Scientist: The target is a pyridoxamine 5'-phosphate oxidase N-terminal domain-containing protein from Acidimicrobiales, possibly just one domain of it: MFVIPIPESHVALVSKPHGCIISTTTPSGLIQSTAMWFLYDDGKIKFSLIGHRKKFRNLEANPACTFFLMNPTNMSNVIEVRGTASIEPDADRAFVTKVRAQYGADGPPSDGPDDHRYIVTIDPARINTIPR

The starting design is a 65-residue minibinder: SETFELAKGVTVEAYEEKGVPKLTFSRGKRRLTIEFEFKKDLKKFIAMLKAQPRAAAEWFIYLTS

The predicted pose of the binder on its target:
């Protein structure tokens, strides 16, 4: 299996706490796009979802997803990662706490007892960048 | 709601629908809607678009082409 890495030209961009756009496919076939926090971790784009949220249910039904990020001070500097989501539990909420820390939010989230967190990792099929 | 142009024929509408802050880009029949959790994040995103409107329009055209 070959892993498509984030291009070196854009590693600095994905390493900063800029909000991204995650797009998923609804059961009707329409695209749902959401601004979200993410983490570049272990060479991969990862984000946290609560299992009862619409975006999580979309990914359960159809794992195709797209990550899109632009540099907020240079919007001609952009990366798009198209791929499929893999999902694993974040039972101790260590991952979501790490994402929150990257964005300056200390401590664990204020989740309720029925809120189950998951780690979503994108397995890239195609990566597009601007420039190039 | 607020509506503004990024470039000729490329408009953005910021609005709230059923309590969800949203931003919809339009060019002809092509649409892209982005949902936000908090209105403050929507406002930050609008400020970024307005600071670089031509680059933002090109970004939208790329995403929807």
């Amino acid at each position: 299996m070959f892993v498509i890495p984030i291009p070196e030209s854009h590693v600095a961009l994905v390493s900063k706490p800029h909000g991204c756009i995650i797009s998923t496919t609804t059961p009707s076939g329409l695209i749902q796009s959401t601004a979200m926090w993410f983490l570049y971790d272990d060479g991969k784009i990862k984000f946290s979802l609560i299992g009862h949220r619409k975006k999580f249910r979309n990914l359960e039904a159809n794992p195709a997803c797209t990550f899109f990020l632009m540099n907020p001070t240079n919007m001609s500097n952009v990366i798009e990662v198209r791929g499929t989501a893999s999902i694993e539990p974040d039972a101790d909420r260590a991952f979501v706490t790490k994402v929150r820390a990257q964005y300056g939010a200390d401590g664990p989230p204020s989740d309720g007892p029925d809120d189950h967190r998951y780690i979503v990792t994108i397995d890239p099929a195609r990566i597009n960048t601007i420039p190039r | 709601s607020e509506t503004f142009e990024l470039a000729k024929g490329v408009t953005v509408e910021a609005y709230e629908e059923k309590g969800v802050p949203k931003l919809t880009f339009s060019r002809g029949k092509r649409r892209l809607t982005i949902e936000f959790e908090f209105k403050k994040d929507l406002k930050k995103f609008i400020a970024m678009l307005k600071a670089q409107p031509r680059a933002a329009a090109e970004w939208f055209i790329y995403l929807t082409s």

How does it sit on the target?

Colleague: The structures are computed, and every effect on binding is an estimate from them that no experiment has tested. The binder's fourth strand pairs with a target strand, E35 making backbone hydrogen bonds to target S33 and A35, while I34 and F36 rest against target A35. The binder's helices cover a hydrophobic patch, with W59 against target I21, F68, M70 and V78, and L63 against F68. Binder Q52 hydrogen-bonds to the backbone of target P72 and M75, and binder Y62 to target E80.

Scientist: Is the binder substitution E37→Q likely to hurt the interaction?

Colleague: No, the predicted interaction stays about the same. Neither side chain at this loop position holds a steady contact with the target. Binder L49 picks up a contact with target M75, but the starting design remains the current lead.

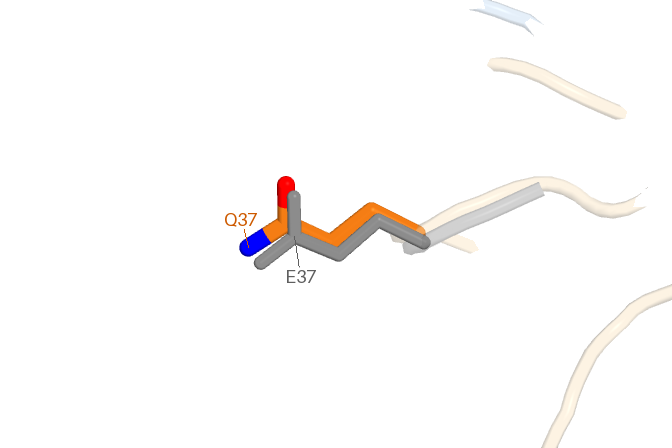
E37→Q is shown with the old side chain gray and the new one orange; target residues, blue in close-ups, are too distant to appear here. The close-ups each come from a single predicted structure, whose polar contacts are dashed; the text counts only contacts that most of the models share.

Scientist: How would binding shift with L42→R + K44→R + I46→M + Y62→R?

Colleague: It is predicted to weaken, so the mutant is dropped. Positions 42, 44 and 46, in the binder's first helix, have no steady target contact before or after. R62 still lies against target I130 but lacks tyrosine's hydrogen bond to E80, despite carrying the complementary charge. That loss is a plausible cause.

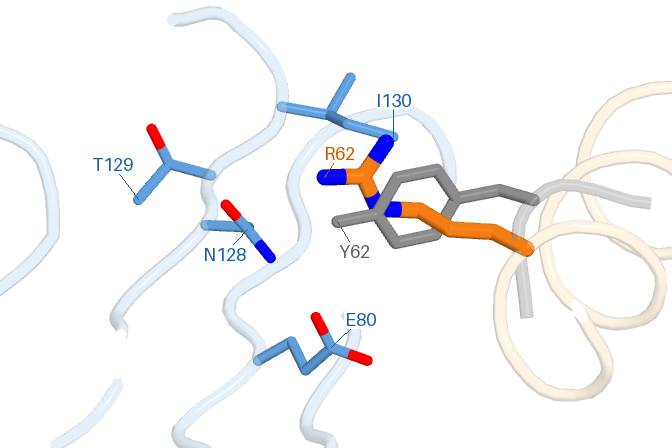
Y62→R is shown with target E80, N128, T129 and I130.

Scientist: Does Q52→M + Y62→R favour binding or disfavour it?

Colleague: It strongly disfavours it in the model, which cannot place this mutant reliably. Methionine cannot reproduce Q52's side-chain hydrogen bonding to the target loop, and the tyrosine that bonds to target E80 is gone too. Losing both polar anchors may explain the result.

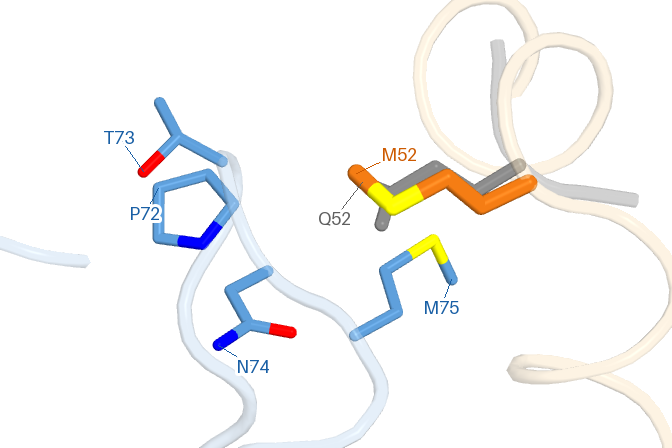
Q52→M is shown beside target P72, T73, N74 and M75.

Scientist: What does T33→L + Q52→N + A55→Q + W59→Y do to affinity?

Colleague: It sharply reduces predicted affinity and leaves the binding position uncertain. Binder T33 only grazes target S33, but the other residues are more engaged. The shorter N52 may miss the target backbone, Q55 may crowd target M75, and Y59 offers less hydrophobic surface than tryptophan. Their effects cannot be separated.

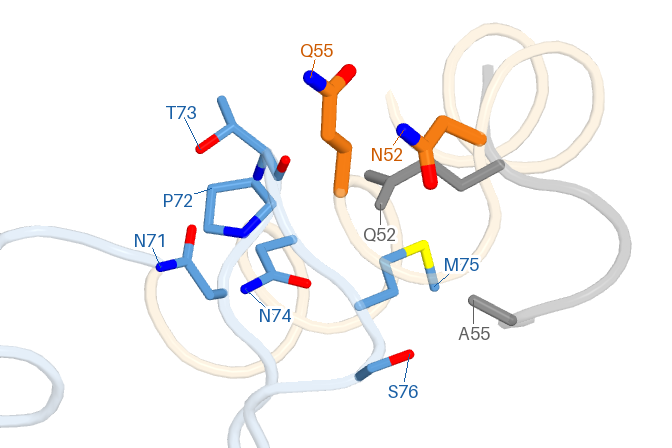
Q52→N + A55→Q is laid onto the earlier design's pose, beside target N71 through S76.

Scientist: Is K18→D + W59→M likely to hurt the interaction?

Colleague: No, it is predicted to help, and this mutant becomes the current lead. Binder loop position 18 has no steady target contact either way. M59, in the second helix, keeps target F68 and M70 but gives up I21 and V78. Flexible methionine may fit more easily, though the contacts alone don't explain the gain and neither substitution is isolated.

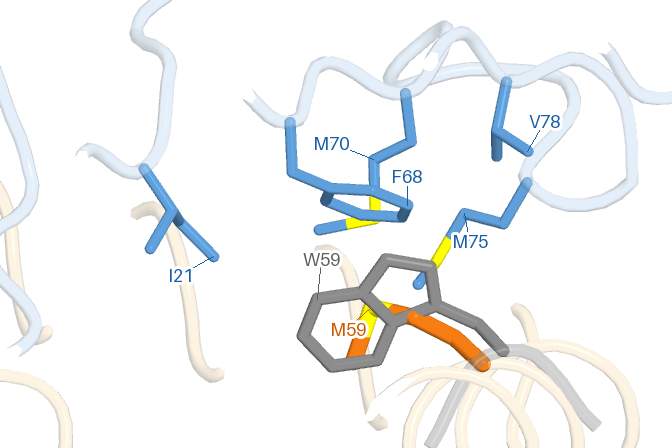
W59→M is shown among target I21, F68, M70, M75 and V78.

Scientist: How would binding shift with E35→F + D41→L + L49→A + A55→F?

Colleague: It is expected to strengthen, and all four substitutions are carried forward. F35 preserves the strand pairing and lies against target Q32 and T34. L41 reaches target M36 and W37, where aspartate has no steady contact. F55 spreads over target M70, N71, P72 and M75, while A49 loses a faint touch on M75.

The binder also shifts. Its E37 gains a backbone bond to target A35 and its F38 meets target W37, while its F45 and M48 lose helix contacts. Added hydrophobic packing and longer strand pairing could both contribute.

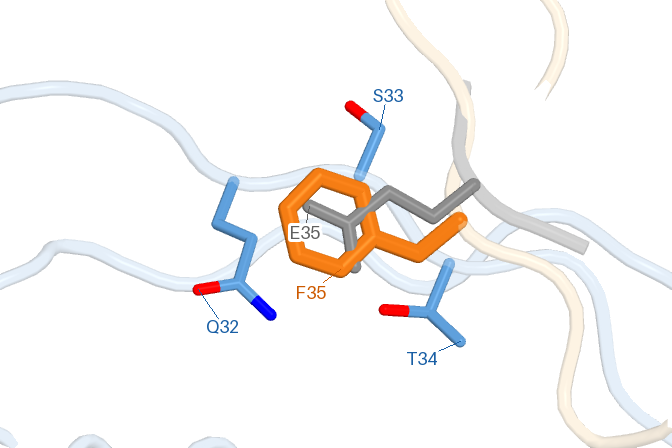
E35→F is shown beside target Q32, S33 and T34.

Scientist: Does E37→F + L41→F + R54→L + Y62→I favour binding or disfavour it?

Colleague: It heavily disfavours predicted binding, and no dependable complex emerges. In the current lead, E37 and L41 both touch target M36, so two phenyl rings might crowd that spot. The mutant also replaces R54, which meets target M75, and Y62, which now covers target F68, V78 and I130.

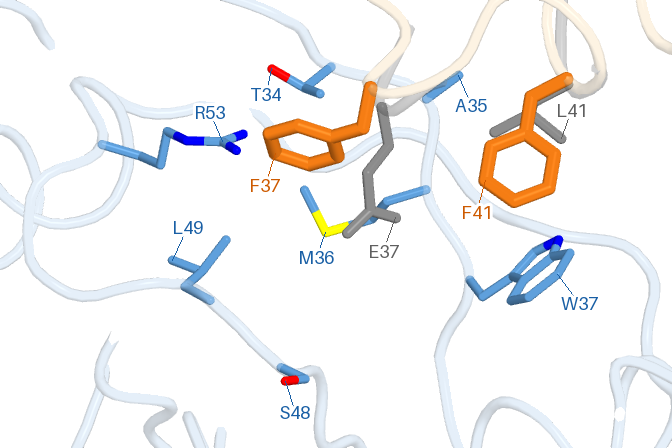
E37→F + L41→F is laid onto the earlier design's pose, near target A35, M36 and W37.

Scientist: What does F36→L + F55→A + Y62→K + L63→A do to affinity?

Colleague: Computed affinity falls steeply, and the new contacts are unresolved. The binder loses the rings lying against target A35, M70 and F68, plus the leucine beside F68. Stripping away so much hydrophobic surface is a reasonable explanation, though no single substitution can be blamed.

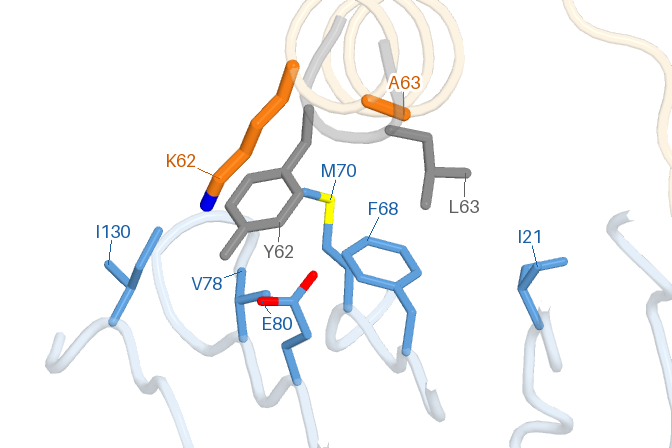
Y62→K + L63→A is laid onto the earlier design's pose, near target F68, V78, E80 and I130.

Scientist: Is F38→D + L63→A likely to hurt the interaction?

Colleague: Yes, it is predicted to hurt badly, with no trustworthy placement. Binder F38 rests on target W37, and binder L63 on target F68. A charged aspartate and a small alanine would probably cover those aromatic side chains poorly.

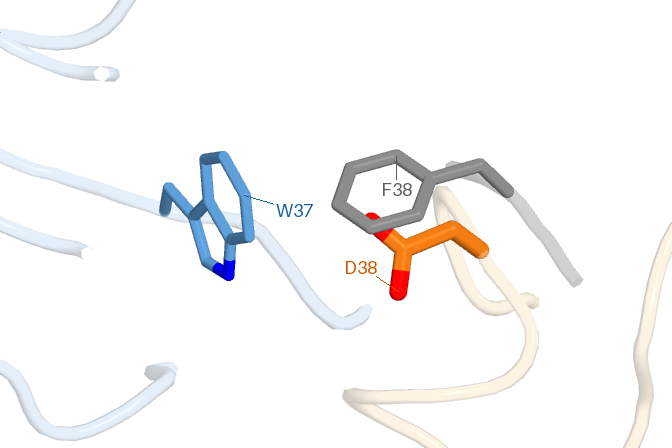
F38→D is shown beside target W37.

Scientist: How would binding shift with E58→F + Y62→V?

Colleague: It would weaken greatly by the model's estimate, and the docking becomes uncertain. Binder E58 lies against target M75, where a ring may not fit. Valine is probably too short to span target F68, V78 and I130 as Y62 does, and its branching is less suited to a helix.

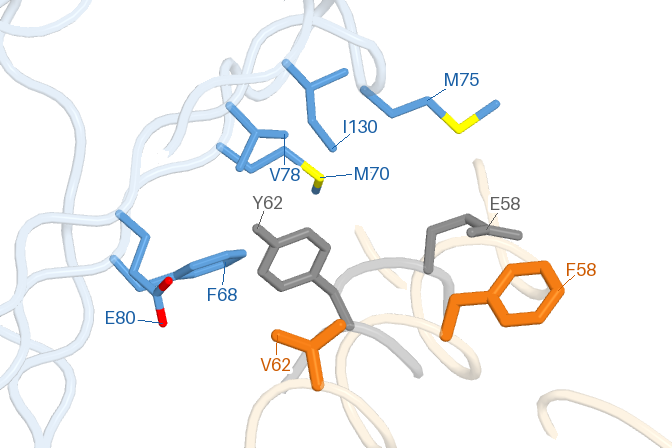
E58→F + Y62→V is shown with target F68, M75, V78 and I130.

Scientist: Does I34→L + E37→Y + R54→Q + E58→M favour binding or disfavour it?

Colleague: It is computed to disfavour it severely. In the current lead, I34 fits against target I21, T34 and A35, E37 pairs with A35, and R54 and E58 touch target M75. Reshaping side chains along the paired strand might disturb it, but without a reliable structure the cause stays open.

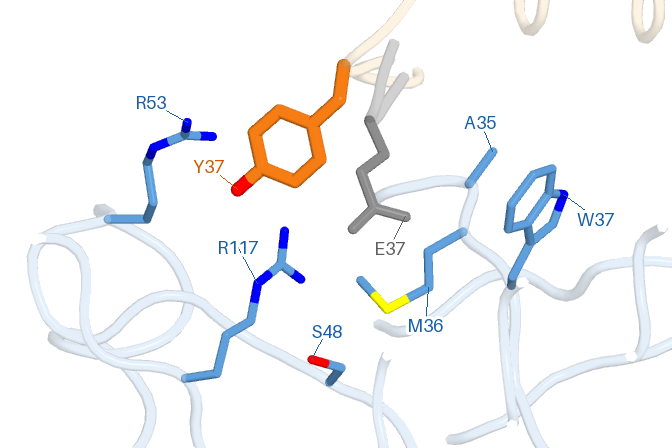
E37→Y is laid onto the earlier design's pose, near target A35, M36, W37 and R53.

Scientist: What does Y62→M + L63→V do to affinity?

Colleague: It greatly reduces expected affinity, and the model finds no convincing arrangement. Both original residues contact target F68, and both replacements are hydrophobic. This suggests that the patch needs a particular shape and reach as well as nonpolar surface.

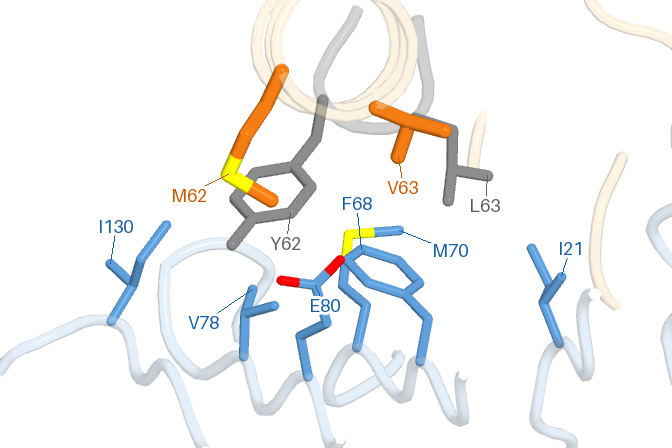
Y62→M + L63→V is shown with target I21, F68, V78 and I130.

Scientist: Is L32→I + F35→L + F36→W + E58→Q likely to hurt the interaction?

Colleague: No, predicted binding is about the same, so the current lead stays. I32 still just brushes target S33, L35 keeps the packing and backbone bonds of F35, and W36 still rests on target A35. Q58 adds target M70 to its M75 contact, without evident benefit. The strand seems to tolerate these hydrophobic exchanges.

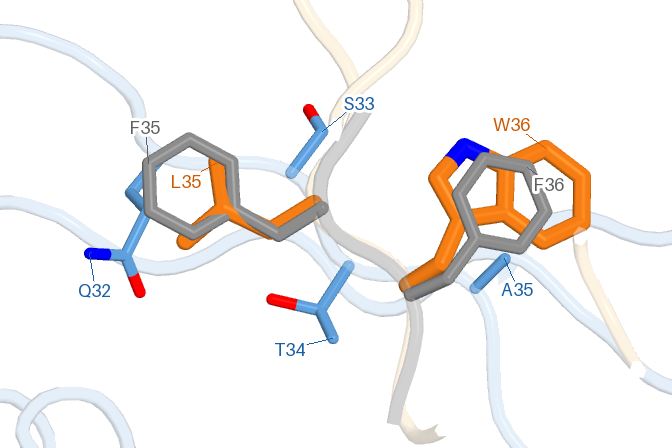
F35→L + F36→W is shown along target Q32, S33, T34 and A35.

Scientist: How would binding shift if the current lead took on E37→Q?

Colleague: It is predicted to strengthen, making this mutant the current lead. Q37 keeps the backbone bond to target A35 and the packing against M36, and adds a hydrogen bond to the backbone of target W37. Glutamine's amide can donate a hydrogen bond where glutamate's carboxylate cannot, which may explain the gain. The same substitution is neutral in the starting design, presumably because that loop isn't engaged there.

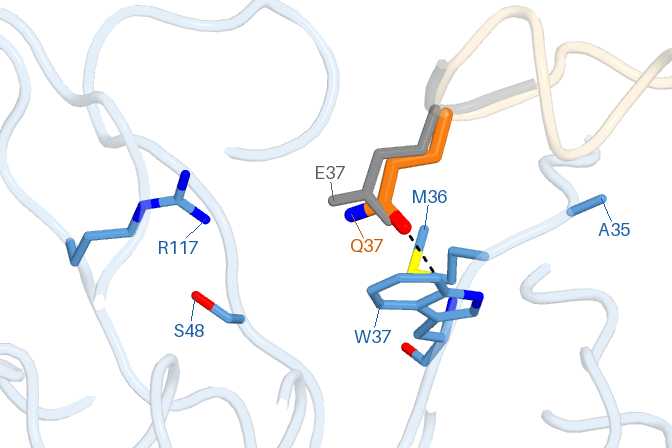
E37→Q is shown beside target A35, M36 and W37.

Scientist: Does F35→T + F36→P + L41→I + Q52→F favour binding or disfavour it?

Colleague: It strongly disfavours modelled binding, leaving no credible placement. Proline lacks a backbone NH and could distort the strand that pairs with target S33 and A35. The mutant also alters F35, which lies against target Q32 and T34, L41, against A35 and M36, and Q52, which here only skims P72, so proline may not act alone.

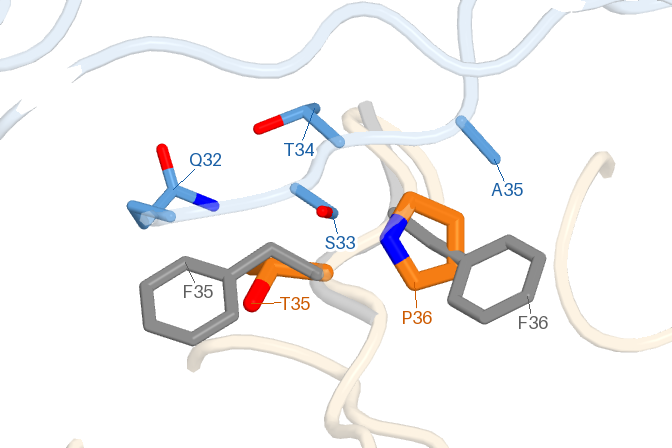
F35→T + F36→P is laid onto the earlier design's pose, along target Q32 through A35.

Scientist: What does F35→Y + Q37→L + R54→Q + Y62→H do to affinity?

Colleague: Predicted affinity drops a long way, and the new contacts cannot be trusted. Leucine lacks the amide of Q37, and histidine is smaller and more polar than the tyrosine covering target F68, V78 and I130. Either could matter, as could the substitutions beside target Q32 and M75.

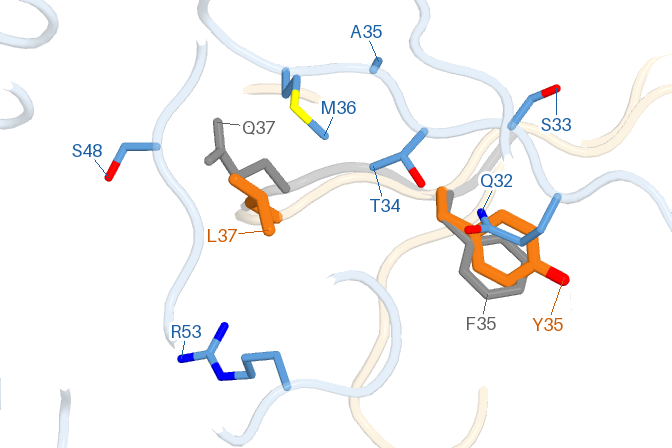
F35→Y + Q37→L is laid onto the earlier design's pose, near target Q32 through M36.

Scientist: Is F35→H + F36→W + L63→F likely to hurt the interaction?

Colleague: Yes, the predicted harm is large, and the binder's position is unsettled. W36 is tolerated against target A35 in an earlier mutant, so suspicion falls more on polar H35 beside target Q32 and T34, or on bulky F63 crowding target F68.

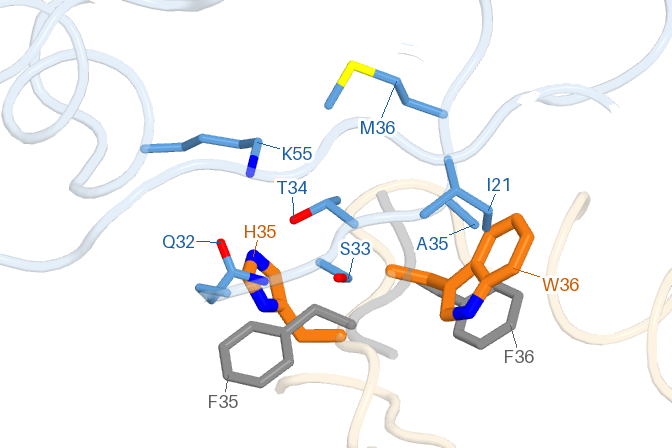
F35→H + F36→W is laid onto the earlier design's pose, near target I21 and Q32 through M36.

Scientist: How would binding shift with F35→E + A49→L + F55→A?

Colleague: It is predicted to strengthen, and this mutant, which restores three starting residues, becomes the current lead. E35 keeps the strand pairing, while L49 and A55 only graze target M75. Binder F45 now settles against target I21 and M70, and M48 regains P72, although I34 leaves target I21, and R54 and E58 leave M75. Removing the ring at 55 may let the first helix seat better, but that substitution isn't isolated.

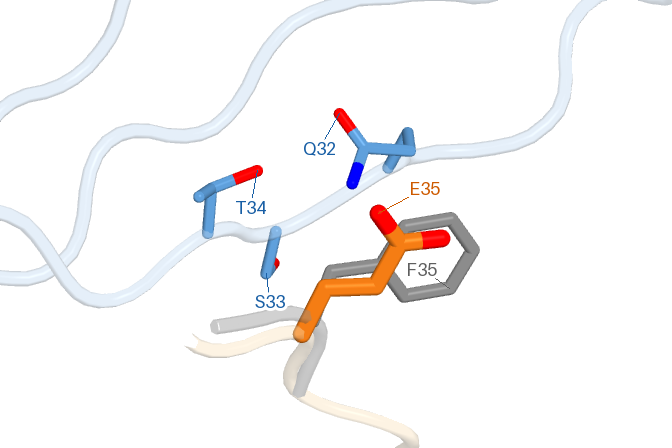
F35→E is shown beside target Q32, S33 and T34.

Scientist: Which design is best overall?

Colleague: That last mutant, which differs from the start by K18→D + E37→Q + D41→L + W59→M. It is predicted to bind far better than the starting design, with a confidently modelled interface. Its sequence is: SETFELAKGVTVEAYEEDGVPKLTFSRGKRRLTIEFQFKKLLKKFIAMLKAQPRAAAEMFIYLTS

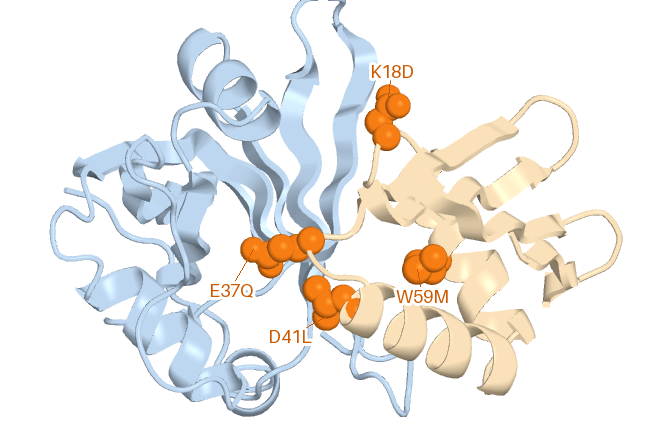
The whole final complex is shown with the target pale blue, the binder pale orange and side chains that differ from the start as orange spheres.

Scientist: What does this target want from a binder?

Colleague: The predictions favour a strand paired with target S33 and A35, with hydrophobic side chains at binder positions 34 and 36. Position 35 bonds through its backbone, which works with glutamate, phenylalanine or leucine. Just beyond, Q37 bonds to the backbone of target W37, the only gain traced to a single substitution, while hydrophobic F38 and L41 cover target W37 and M36.

They also favour nonpolar helix residues, namely binder F45, M48, A56, M59 and L63, over target I21, F68, M70, P72 and M75. Binder Q52 supplies an amide for the target loop's backbone, and Y62 a ring for target F68 and a hydrogen bond to E80. Alanine suffices at 55.

Every mutant replacing Y62 or L63 fares worse, though always alongside other substitutions, so the predictions favour keeping both. With the same caveat, they argue against proline in the pairing strand, a negative charge at 38 and replacing the glutamine at 52.